Student: The target is a eukaryotic peptide-methionine (R)-S-oxide reductase, and the binder is a nanobody. Residues are numbered sequentially along each chain.

Target sequence: MASGGSSKQRSEEEWRAILSPEQFRILRQKGTELPGTGEYNKFKADGVYNCAGCGTPLYKSDTKFDSGCGWPAFFEGLPGAINRTPDPDGRRVEITCAACGGHLGHVFKGEGFKTPTDERHCVNSVSIKFTPAS
Starting nanobody: QVQLQESGGGLVQAGGSLRLSCAASGTTIRYDMMGWYRQAPGKQREWVAGISYDDRTNYADFVKGRFTISRDNAKNTVFLQMNSLKPEDTAVYYCNRLEGGGPGGGDPWGKGTQVTVSS

Predicted complex (target, then binder):
């Protein structure tokens, strides 16, 4: 039987063994880091933000913008990298790494930001890892 | 429908203090991360302070050491104690629920409460 997702799926037990407790809480248990605490909240550099769990590239640095919200924000994911799933309560739309299902945060639309998409992918810093451009 | 009502703003001289309140109805906020934001005329709304469900707090650099966020779950209310106010703090202040990196996608913003700091 092929796996139910991408080649980067793991059991929750396997994830617990390789992720830090905070990474597991956020990536696997859909937690949220405290605003303003994230490594990438105000970070600016050229490169790519990858899934902290599986390493899949998720966002290019040129899609990062300052939303004023207290977390890293991106207006667009790399093609096929981001899955969207409405929360059960209908309030928000969850975004996850398409390869491993790791929780990234939520996407918001139509807030009036002057970006190409007027979307805000609001992402926990713990869910991502930056790789600099060479 | 969830409603958040801000109060406690006013006119104050620089160096003064104010205490803002955010009363929630239509839901309990006991298990939510809550935050304060502010918006001056012609500017983008910006995060000021946040408090987790277990009362861990953080602040934007421009208010650190001057503002204190707190919550009273029995009153379903969040507070912002603002000390050593500066003219730059003049804005409408809003509260909202925080999850996954920002103000709630389904919760309307309240009217806010005006804070005006005179020089």
């Amino acid at each position: 039987m092929a796996s139910g997702g991408s080649s980067k799926q793991r059991s929750e037990e396997e994830w617990r063994a390789i992720l830090s407790p905070e990474q597991f809480r956020i990536l696997r248990q859909k937690g949220t880091e405290l605003p303003g605490t994230g490594e990438y909240n105000k970070f600016k550099a050229d490169g790519v933000y990858n899934c902290a769990g599986c390493g899949t590239p998720l966002y290019k640095s040129d899609t990062k913008f300052d939303s004023g919200c207290g977390w890293p924000a991106f207006f667009e994911g790399l093609p096929g990298a981001i899955n969207r799933t409405p929360d059960p309560d209908g309030r928000r739309v969850e975004i996850t790494c398409a390869a491993c299902g790791g929780h990234l945060g939520h996407v918001f639309k139509g807030e009036g930001f002057k970006t190409p998409t007027d979307e805000r992918h609001c992402v926990n810093s713990v869910s991502i890892k930056f790789t600099p451009a060479s | 429908q969830v409603q958040l009502q801000e109060s406690g703003g006013g006119l104050v001289q620089a160096g003064g203090s104010l205490r803002l309140s955010c009363a929630a109805s239509g839901t309990t906020i006991r298990y939510d991360m809550m935050g304060w934001y502010r918006q001056a005329p012609g500017k983008q709304r910006e995060w000021v302070a946040g408090i987790s469900y277990d009362d861990r707090t953080n602040y934007a650099d421009f208010v650190k050491g001057r503002f204190t966020i707190s919550r009273d779950n029995a009153k379903n209310t969040v507070f912002l104690q603002m000390n050593s106010l500066k003219p730059e703090d003049t804005a409408v202040y809003y509260c909202n629920r925080l999850e996954g990196g920002g103000p709630g996608g389904g919760d309307p913003w309240g009217k806010g409460t005006q804070v005006t700091v005179s020089s």

Both the structures and the binding outcomes here come from computation, not from measurement. The first change is glycine 104 to glutamate, in CDR3 of the binder. Gly104 only grazes the target's Phe108. True or false: the glutamate variant is predicted to bind less tightly than the starting design?

Tutor: True, it is predicted to bind less tightly, so the starting design stays the best. Glu104 packs against the target's Phe108 and forms a salt bridge with its Arg120, but it also sits near Glu111. Repulsion between those two negative charges may cost more than the new contacts give.

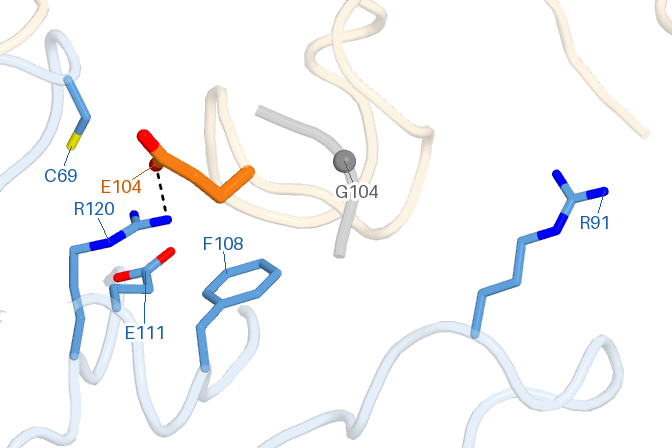
Glycine 104 (gray) to glutamate (orange), with the target's Cys69, Arg91, Phe108, Glu111 and Arg120 in blue. Dashes in these pictures mark polar contacts in a single prediction; some don't hold up in repeat predictions, and the text doesn't count them.

Student: Back on the starting design, methionine 33 to valine in CDR1. Met33 packs against the target's Leu34 and Pro35. Is valine predicted to be a tighter or a looser binder?

Tutor: Looser, by a large margin in the predictions, and it is not kept. The model no longer places residue 33 with any confidence. Valine is shorter than methionine, so it probably fills less of this greasy patch.

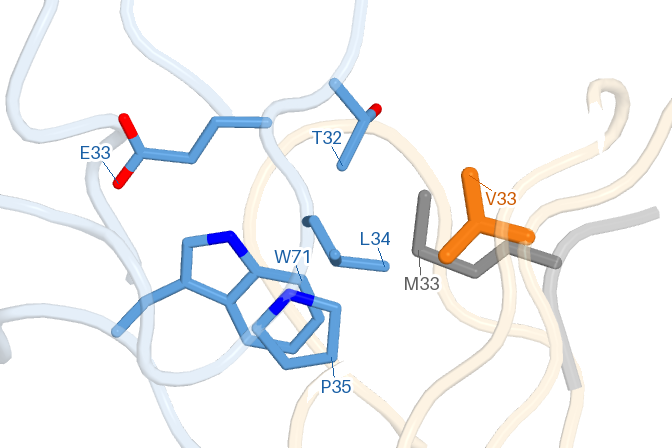
Methionine 33 to valine, beside the target's Thr32, Glu33, Leu34, Pro35 and Trp71.

Student: Next, two changes together: serine 52 to methionine in CDR2 and proline 103 to valine in CDR3. Ser52 has only a slight contact with the target's Leu34, while Pro103 packs on Cys69. Does the pair reduce the predicted affinity?

Tutor: Yes, affinity is predicted to decrease, and the starting design remains the best. Met52 does pack on Leu34, but Met33 loses its own packing there, and Val103 makes only loose contacts around Cys69, Trp71, Phe108 and Arg120. Since the changes came together, this round can't say which one does the harm.

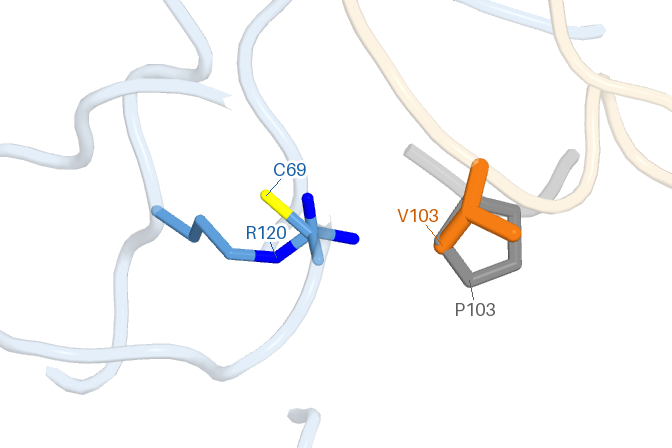
Proline 103 to valine, near the target's Cys69 and Arg120.

Student: Now leucine 98 to phenylalanine, in CDR3. Leu98 packs on the target's Pro35 and Trp71. Is binding predicted to be preserved?

Tutor: No, it's predicted to be reduced, so leucine stays. Phe98 still packs on both Pro35 and Trp71, so the listed contacts don't explain the drop. The larger ring may simply fit less well.

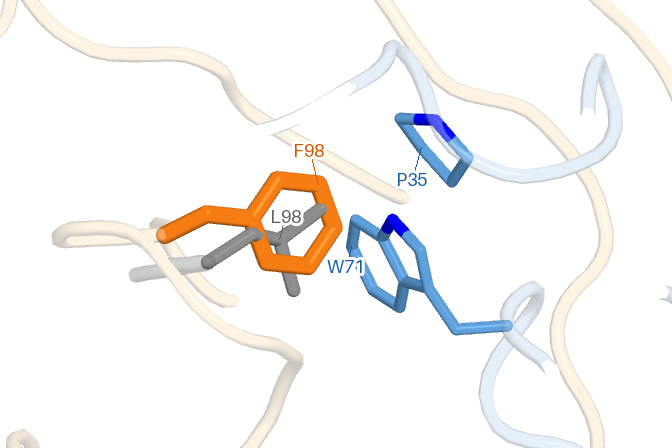
Leucine 98 to phenylalanine, against the target's Pro35 and Trp71.

Student: Asparagine 58 to serine, in CDR2. Asn58 packs on the target's Leu34 and Thr37, and its side chain hydrogen-bonds to the backbone of Pro35 and Gly36. What's the predicted binding outcome?

Tutor: An improvement, so Ser58 is carried forward in the best design so far. The smaller side chain keeps the hydrogen bond to Pro35's backbone but gives up the other contacts. On paper that looks like a loss, so the contacts don't account for the gain.

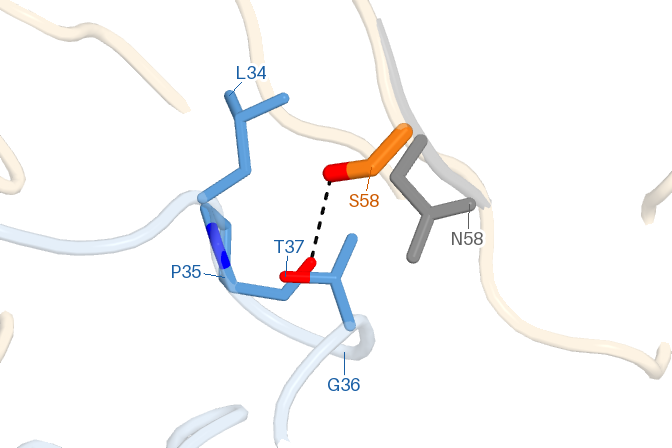
Asparagine 58 to serine, near the target's Leu34, Pro35, Gly36 and Thr37.

Student: With Ser58 in place, proline 103 to isoleucine. Pro103 packs on the target's Cys69, and its backbone hydrogen-bonds to Arg120. I'm tempted to drop this one. Would that mean missing a better binder?

Tutor: No, drop it; binding is predicted to decline. Ile103 still packs on Cys69, but the backbone hydrogen bond to Arg120 is gone, which may be part of the cost.

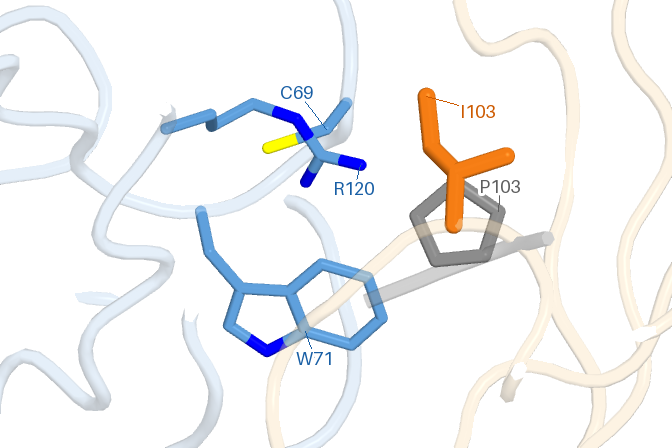
Proline 103 to isoleucine, near the target's Cys69, Trp71 and Arg120.

Student: Another pair on the same design: methionine 33 to aspartate and glycine 102 to threonine, in CDR3. Met33 packs on the target's Leu34; Gly102 lightly touches Trp71, Arg120 and Cys122. True or false: the pair is predicted to bind less tightly than the best design so far?

Tutor: True, and by a wide margin, so neither change is kept. Neither new residue is confidently placed. A charged aspartate is a poor match for oily Leu34, though the threonine may share the blame.

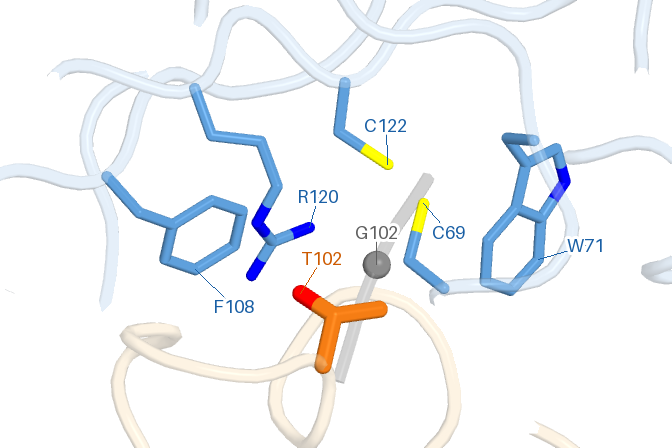
Glycine 102 to threonine, laid onto the earlier design's pose, near the target's Cys69, Trp71, Phe108, Arg120 and Cys122.

Student: Leucine 98 to phenylalanine returns, this time alongside Ser58. Leu98 still packs on the target's Pro35 and Trp71. Tighter or looser, in the predictions?

Tutor: Looser again, so Leu98 stays. Phe98 keeps Trp71 but loses Pro35, and the binder's Pro103 loses its packing on Cys69. Nearby glycines pick up some backbone hydrogen bonds, but these don't seem to make up for the poorer fit.

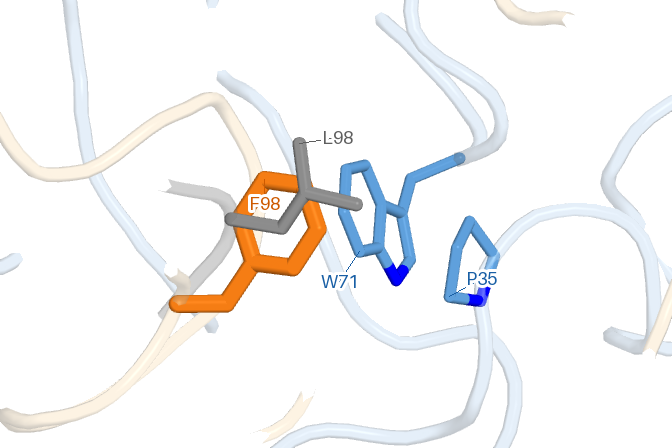
Leucine 98 to phenylalanine in the Ser58 design, with the target's Pro35 and Trp71.

Student: Glycine 102 to tyrosine, on its own. The glycine has only light contact with the target's Trp71, Arg120 and Cys122. Does tyrosine reduce the predicted affinity?

Tutor: Yes, affinity is predicted to fall sharply, and the best design is unchanged. Tyr102 packs on Phe108, yet the binder's Gln44 loses its packing on Ser67. Probably the loop has little room for so large a side chain here.

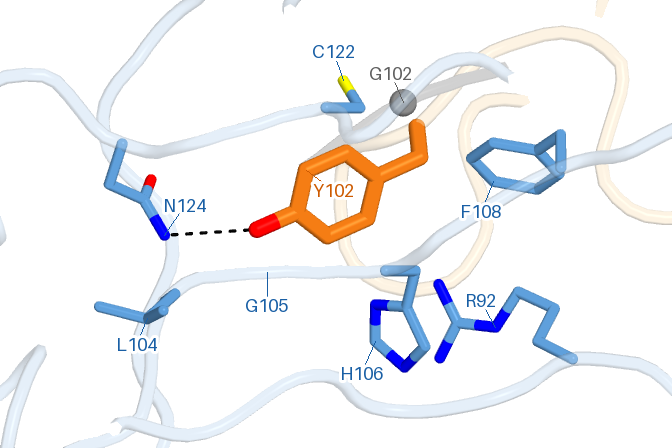
Glycine 102 to tyrosine, among the target's Arg92, Leu104, Gly105, His106, Phe108, Cys122 and Asn124.

Student: Then glycine 104 to tyrosine. Gly104 still barely meets the target's Phe108. Is predicted binding preserved?

Tutor: No, it's much reduced, and glycine stays. Tyr104 hydrogen-bonds to Arg91 and packs on Arg91 and Arg92, but Pro103 loses its backbone hydrogen bond to Arg120. The bulky ring may gain its contacts at the expense of the surrounding fit.

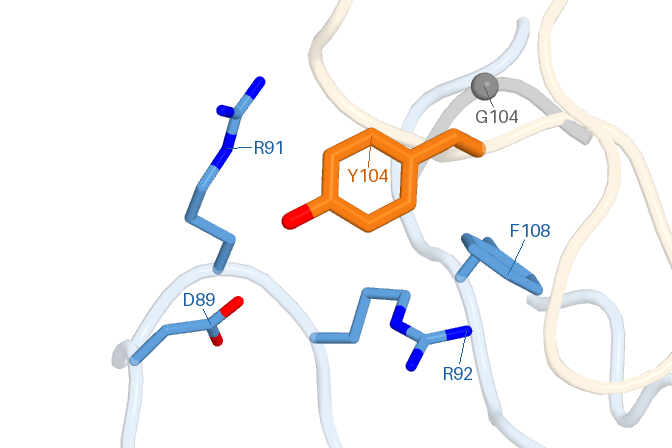
Glycine 104 to tyrosine, near the target's Asp89, Arg91, Arg92 and Phe108.

Student: A pair in CDR3: glutamate 99 to proline with glycine 104 to glutamate. Glu99's backbone hydrogen-bonds to the target's Arg92, and Gly104 touches Phe108 slightly. What's the predicted outcome?

Tutor: An improvement, so both changes join the best design so far. The whole pose shifts. Pro99 keeps the backbone hydrogen bond and packs on Thr32, Trp71, Phe108 and Cys122, while Glu104 now packs on Lys109 and bonds to it backbone to backbone. Glutamate 104 alone did worse on the starting design, but no round tests proline alone, so the credit stays shared.

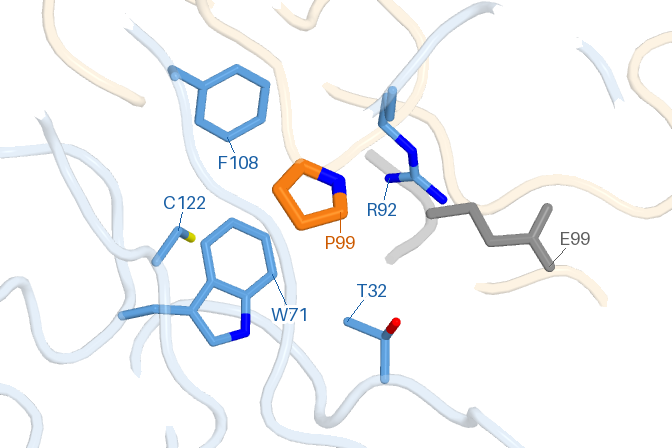
Glutamate 99 to proline, with the old binder laid onto the new pose, near the target's Thr32, Trp71, Arg92, Phe108 and Cys122.

Student: From that design, proline 99 to aspartate with glycine 102 to leucine. Pro99 has the contacts you just described, and Gly102's backbone hydrogen-bonds to the target's Glu111. Should I drop this pair, or would I miss a better binder?

Tutor: Drop it; predicted binding declines severely. Asp99 only skims Arg91 and Arg92, and Leu102 loses the hydrogen bond to Glu111. Aspartate can't replace proline's nonpolar packing, which may matter, but the two effects aren't separated.

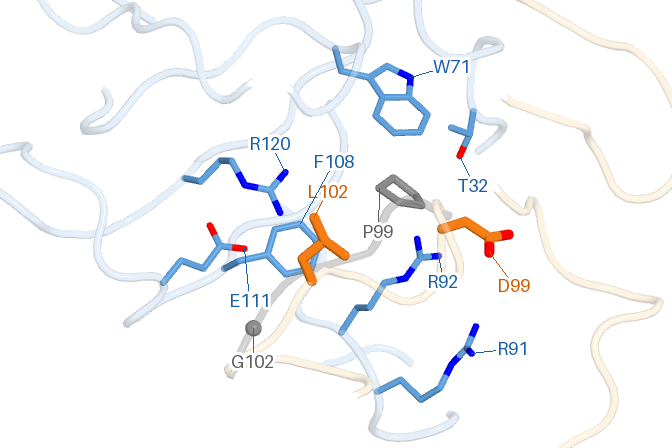
Proline 99 to aspartate and glycine 102 to leucine, near the target's Thr32, Trp71, Arg91, Arg92, Phe108, Glu111 and Arg120.

Student: Arginine 97 to tyrosine with glycine 100 to serine, both in CDR3. Arg97 packs on the target's Arg91 despite their like charges, and Gly100's backbone hydrogen-bonds to Arg120. True or false: this pair is predicted to bind less tightly?

Tutor: True, far less tightly, so both original residues stay. Tyr97 still packs on Arg91 and Ser100 keeps its hydrogen bond, but Glu104 loses its contacts with Lys109. That loss may contribute; which change causes it is unclear.

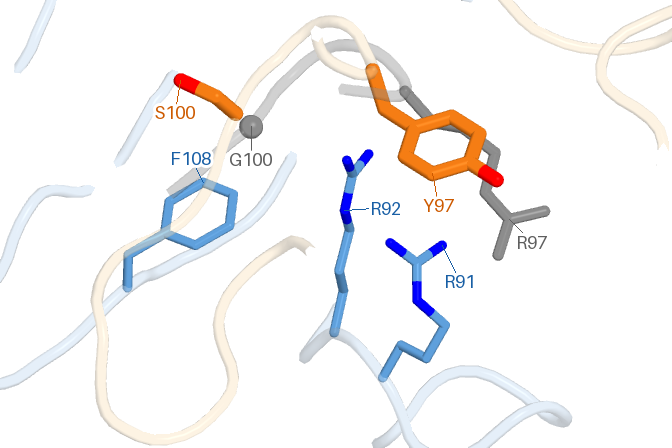
Arginine 97 to tyrosine and glycine 100 to serine, near the target's Arg91, Arg92 and Phe108.

Student: Now arginine 97 to isoleucine alone, with the same arginine facing the target's Arg91. Tighter or looser, by prediction?

Tutor: Tighter, and Ile97 is carried forward. Its backbone hydrogen-bonds to Arg92, and Gln44's side chain regains hydrogen bonds to the backbone of Asp66 and Ser67. Removing a positive charge from beside Arg91 probably helps, although the tyrosine pair shows that this isn't sufficient by itself.

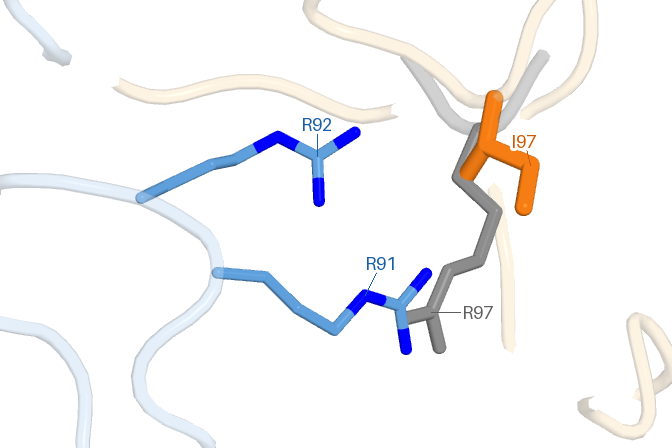
Arginine 97 to isoleucine, beside the target's Arg91 and Arg92.

Student: Serine 52 to aspartate, in CDR2. Ser52 only brushes the target's Leu34. Does this reduce the predicted affinity?

Tutor: No, affinity is predicted to hold steady, and serine remains in the best design. Asp52 packs on Leu34, but a charged group gains little from an oily neighbor, which may be why nothing much changes.

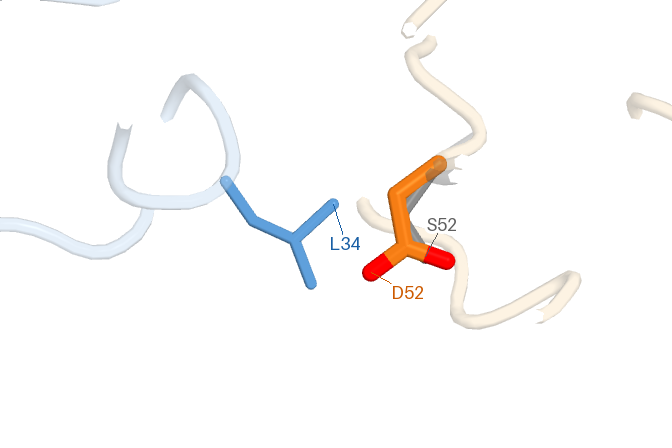
Serine 52 to aspartate, near the target's Leu34.

Student: Glycine 101 to methionine with aspartate 107 to glutamate, in CDR3. Gly101 lies loosely near the target's Phe108, Glu111 and Arg120; Asp107 forms salt bridges with Arg91 and Arg92. Is predicted binding preserved?

Tutor: No, it's greatly reduced, and neither change is kept. Glu107 has no steady contact with the target, even though its charge is the same. The binder's Asp32 picks up a salt bridge with Arg91, but several CDR3 backbone hydrogen bonds disappear. The longer glutamate may not suit this spot, though Met101 could be responsible too.

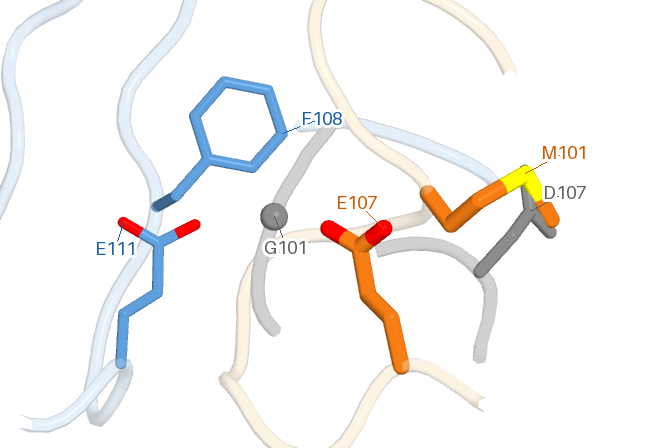
Glycine 101 to methionine and aspartate 107 to glutamate, with the old binder laid onto the new pose, near the target's Phe108 and Glu111.

Student: Proline 99 to phenylalanine. Pro99 now packs on the target's Trp71, Arg92, His106 and Phe108, and its backbone hydrogen-bonds to Arg92. What's the predicted outcome?

Tutor: A large reduction, so proline stays. Phe99 packs only on Arg92 and loses the backbone hydrogen bond, and those of Gly100 and Gly102 go as well. The bigger ring probably disturbs the loop's fit.

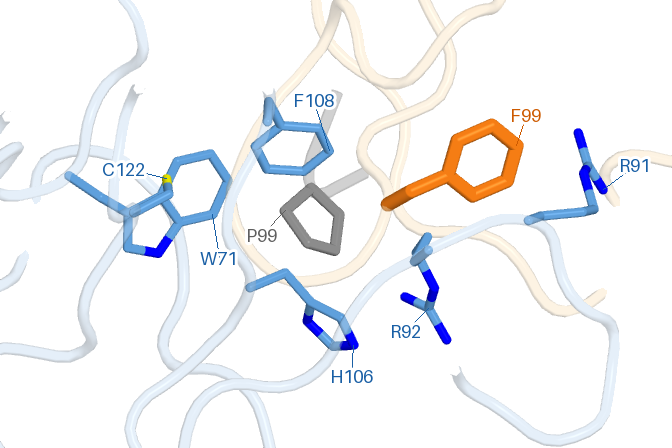
Proline 99 to phenylalanine, near the target's Trp71, Arg91, Arg92, His106, Phe108 and Cys122.

Student: Serine 58 to threonine with leucine 98 to valine. Ser58 packs on the target's Leu34 and hydrogen-bonds to Pro35's backbone; Leu98 packs on Pro35 and Trp71. Would dropping this pair lose a better binder?

Tutor: No, drop it; binding is predicted to be far weaker. Neither new residue is placed with confidence, so the contacts can't divide the blame. Valine's smaller size may leave Pro35 and Trp71 less well covered.

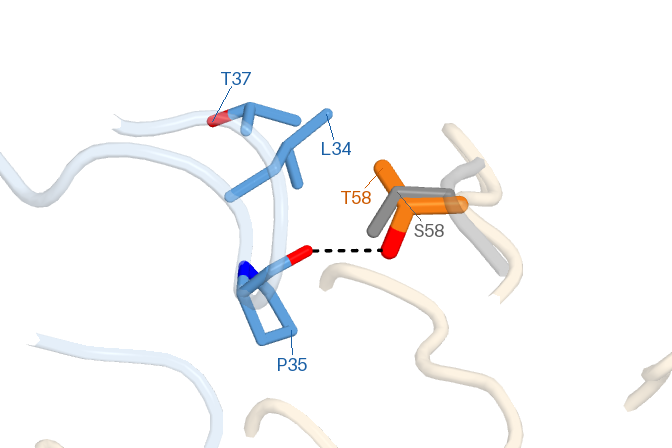
Serine 58 to threonine, near the target's Leu34, Pro35 and Thr37.

Student: Which design is the best overall?

Tutor: The one carrying serine 58, isoleucine 97, proline 99 and glutamate 104. It is predicted to bind far better than the starting design.

Final nanobody: QVQLQESGGGLVQAGGSLRLSCAASGTTIRYDMMGWYRQAPGKQREWVAGISYDDRTSYADFVKGRFTISRDNAKNTVFLQMNSLKPEDTAVYYCNILPGGGPEGGDPWGKGTQVTVSS

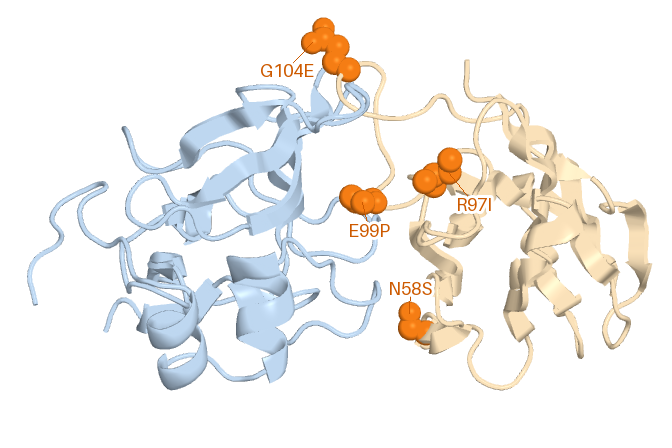
The whole final complex, with the target in pale blue, the binder in pale orange and the changed side chains as orange spheres.

Student: So what does this target want from a binder?

Tutor: The predictions favor a nonpolar surface over Leu34, Pro35 and Trp71: methionine at 33 and leucine at 98, since phenylalanine at 98 fails twice. Trp47 also packs on Pro35, but it was never varied. Position 58 favors small, polar serine, and position 52 seems tolerant.

In CDR3, proline suits 99, and at 103 it beats isoleucine. Glycine looks best at 102, where tyrosine alone is costly and the other replacements were tested only in pairs. Glutamate at 104 helps only in company with Pro99.

Near Arg91 and Arg92, the predictions favor aspartate at 107 and uncharged isoleucine at 97. What to avoid is positive charge facing those arginines, charge against the oily patch, and bulky side chains where the CDR3 loop sits close to the target.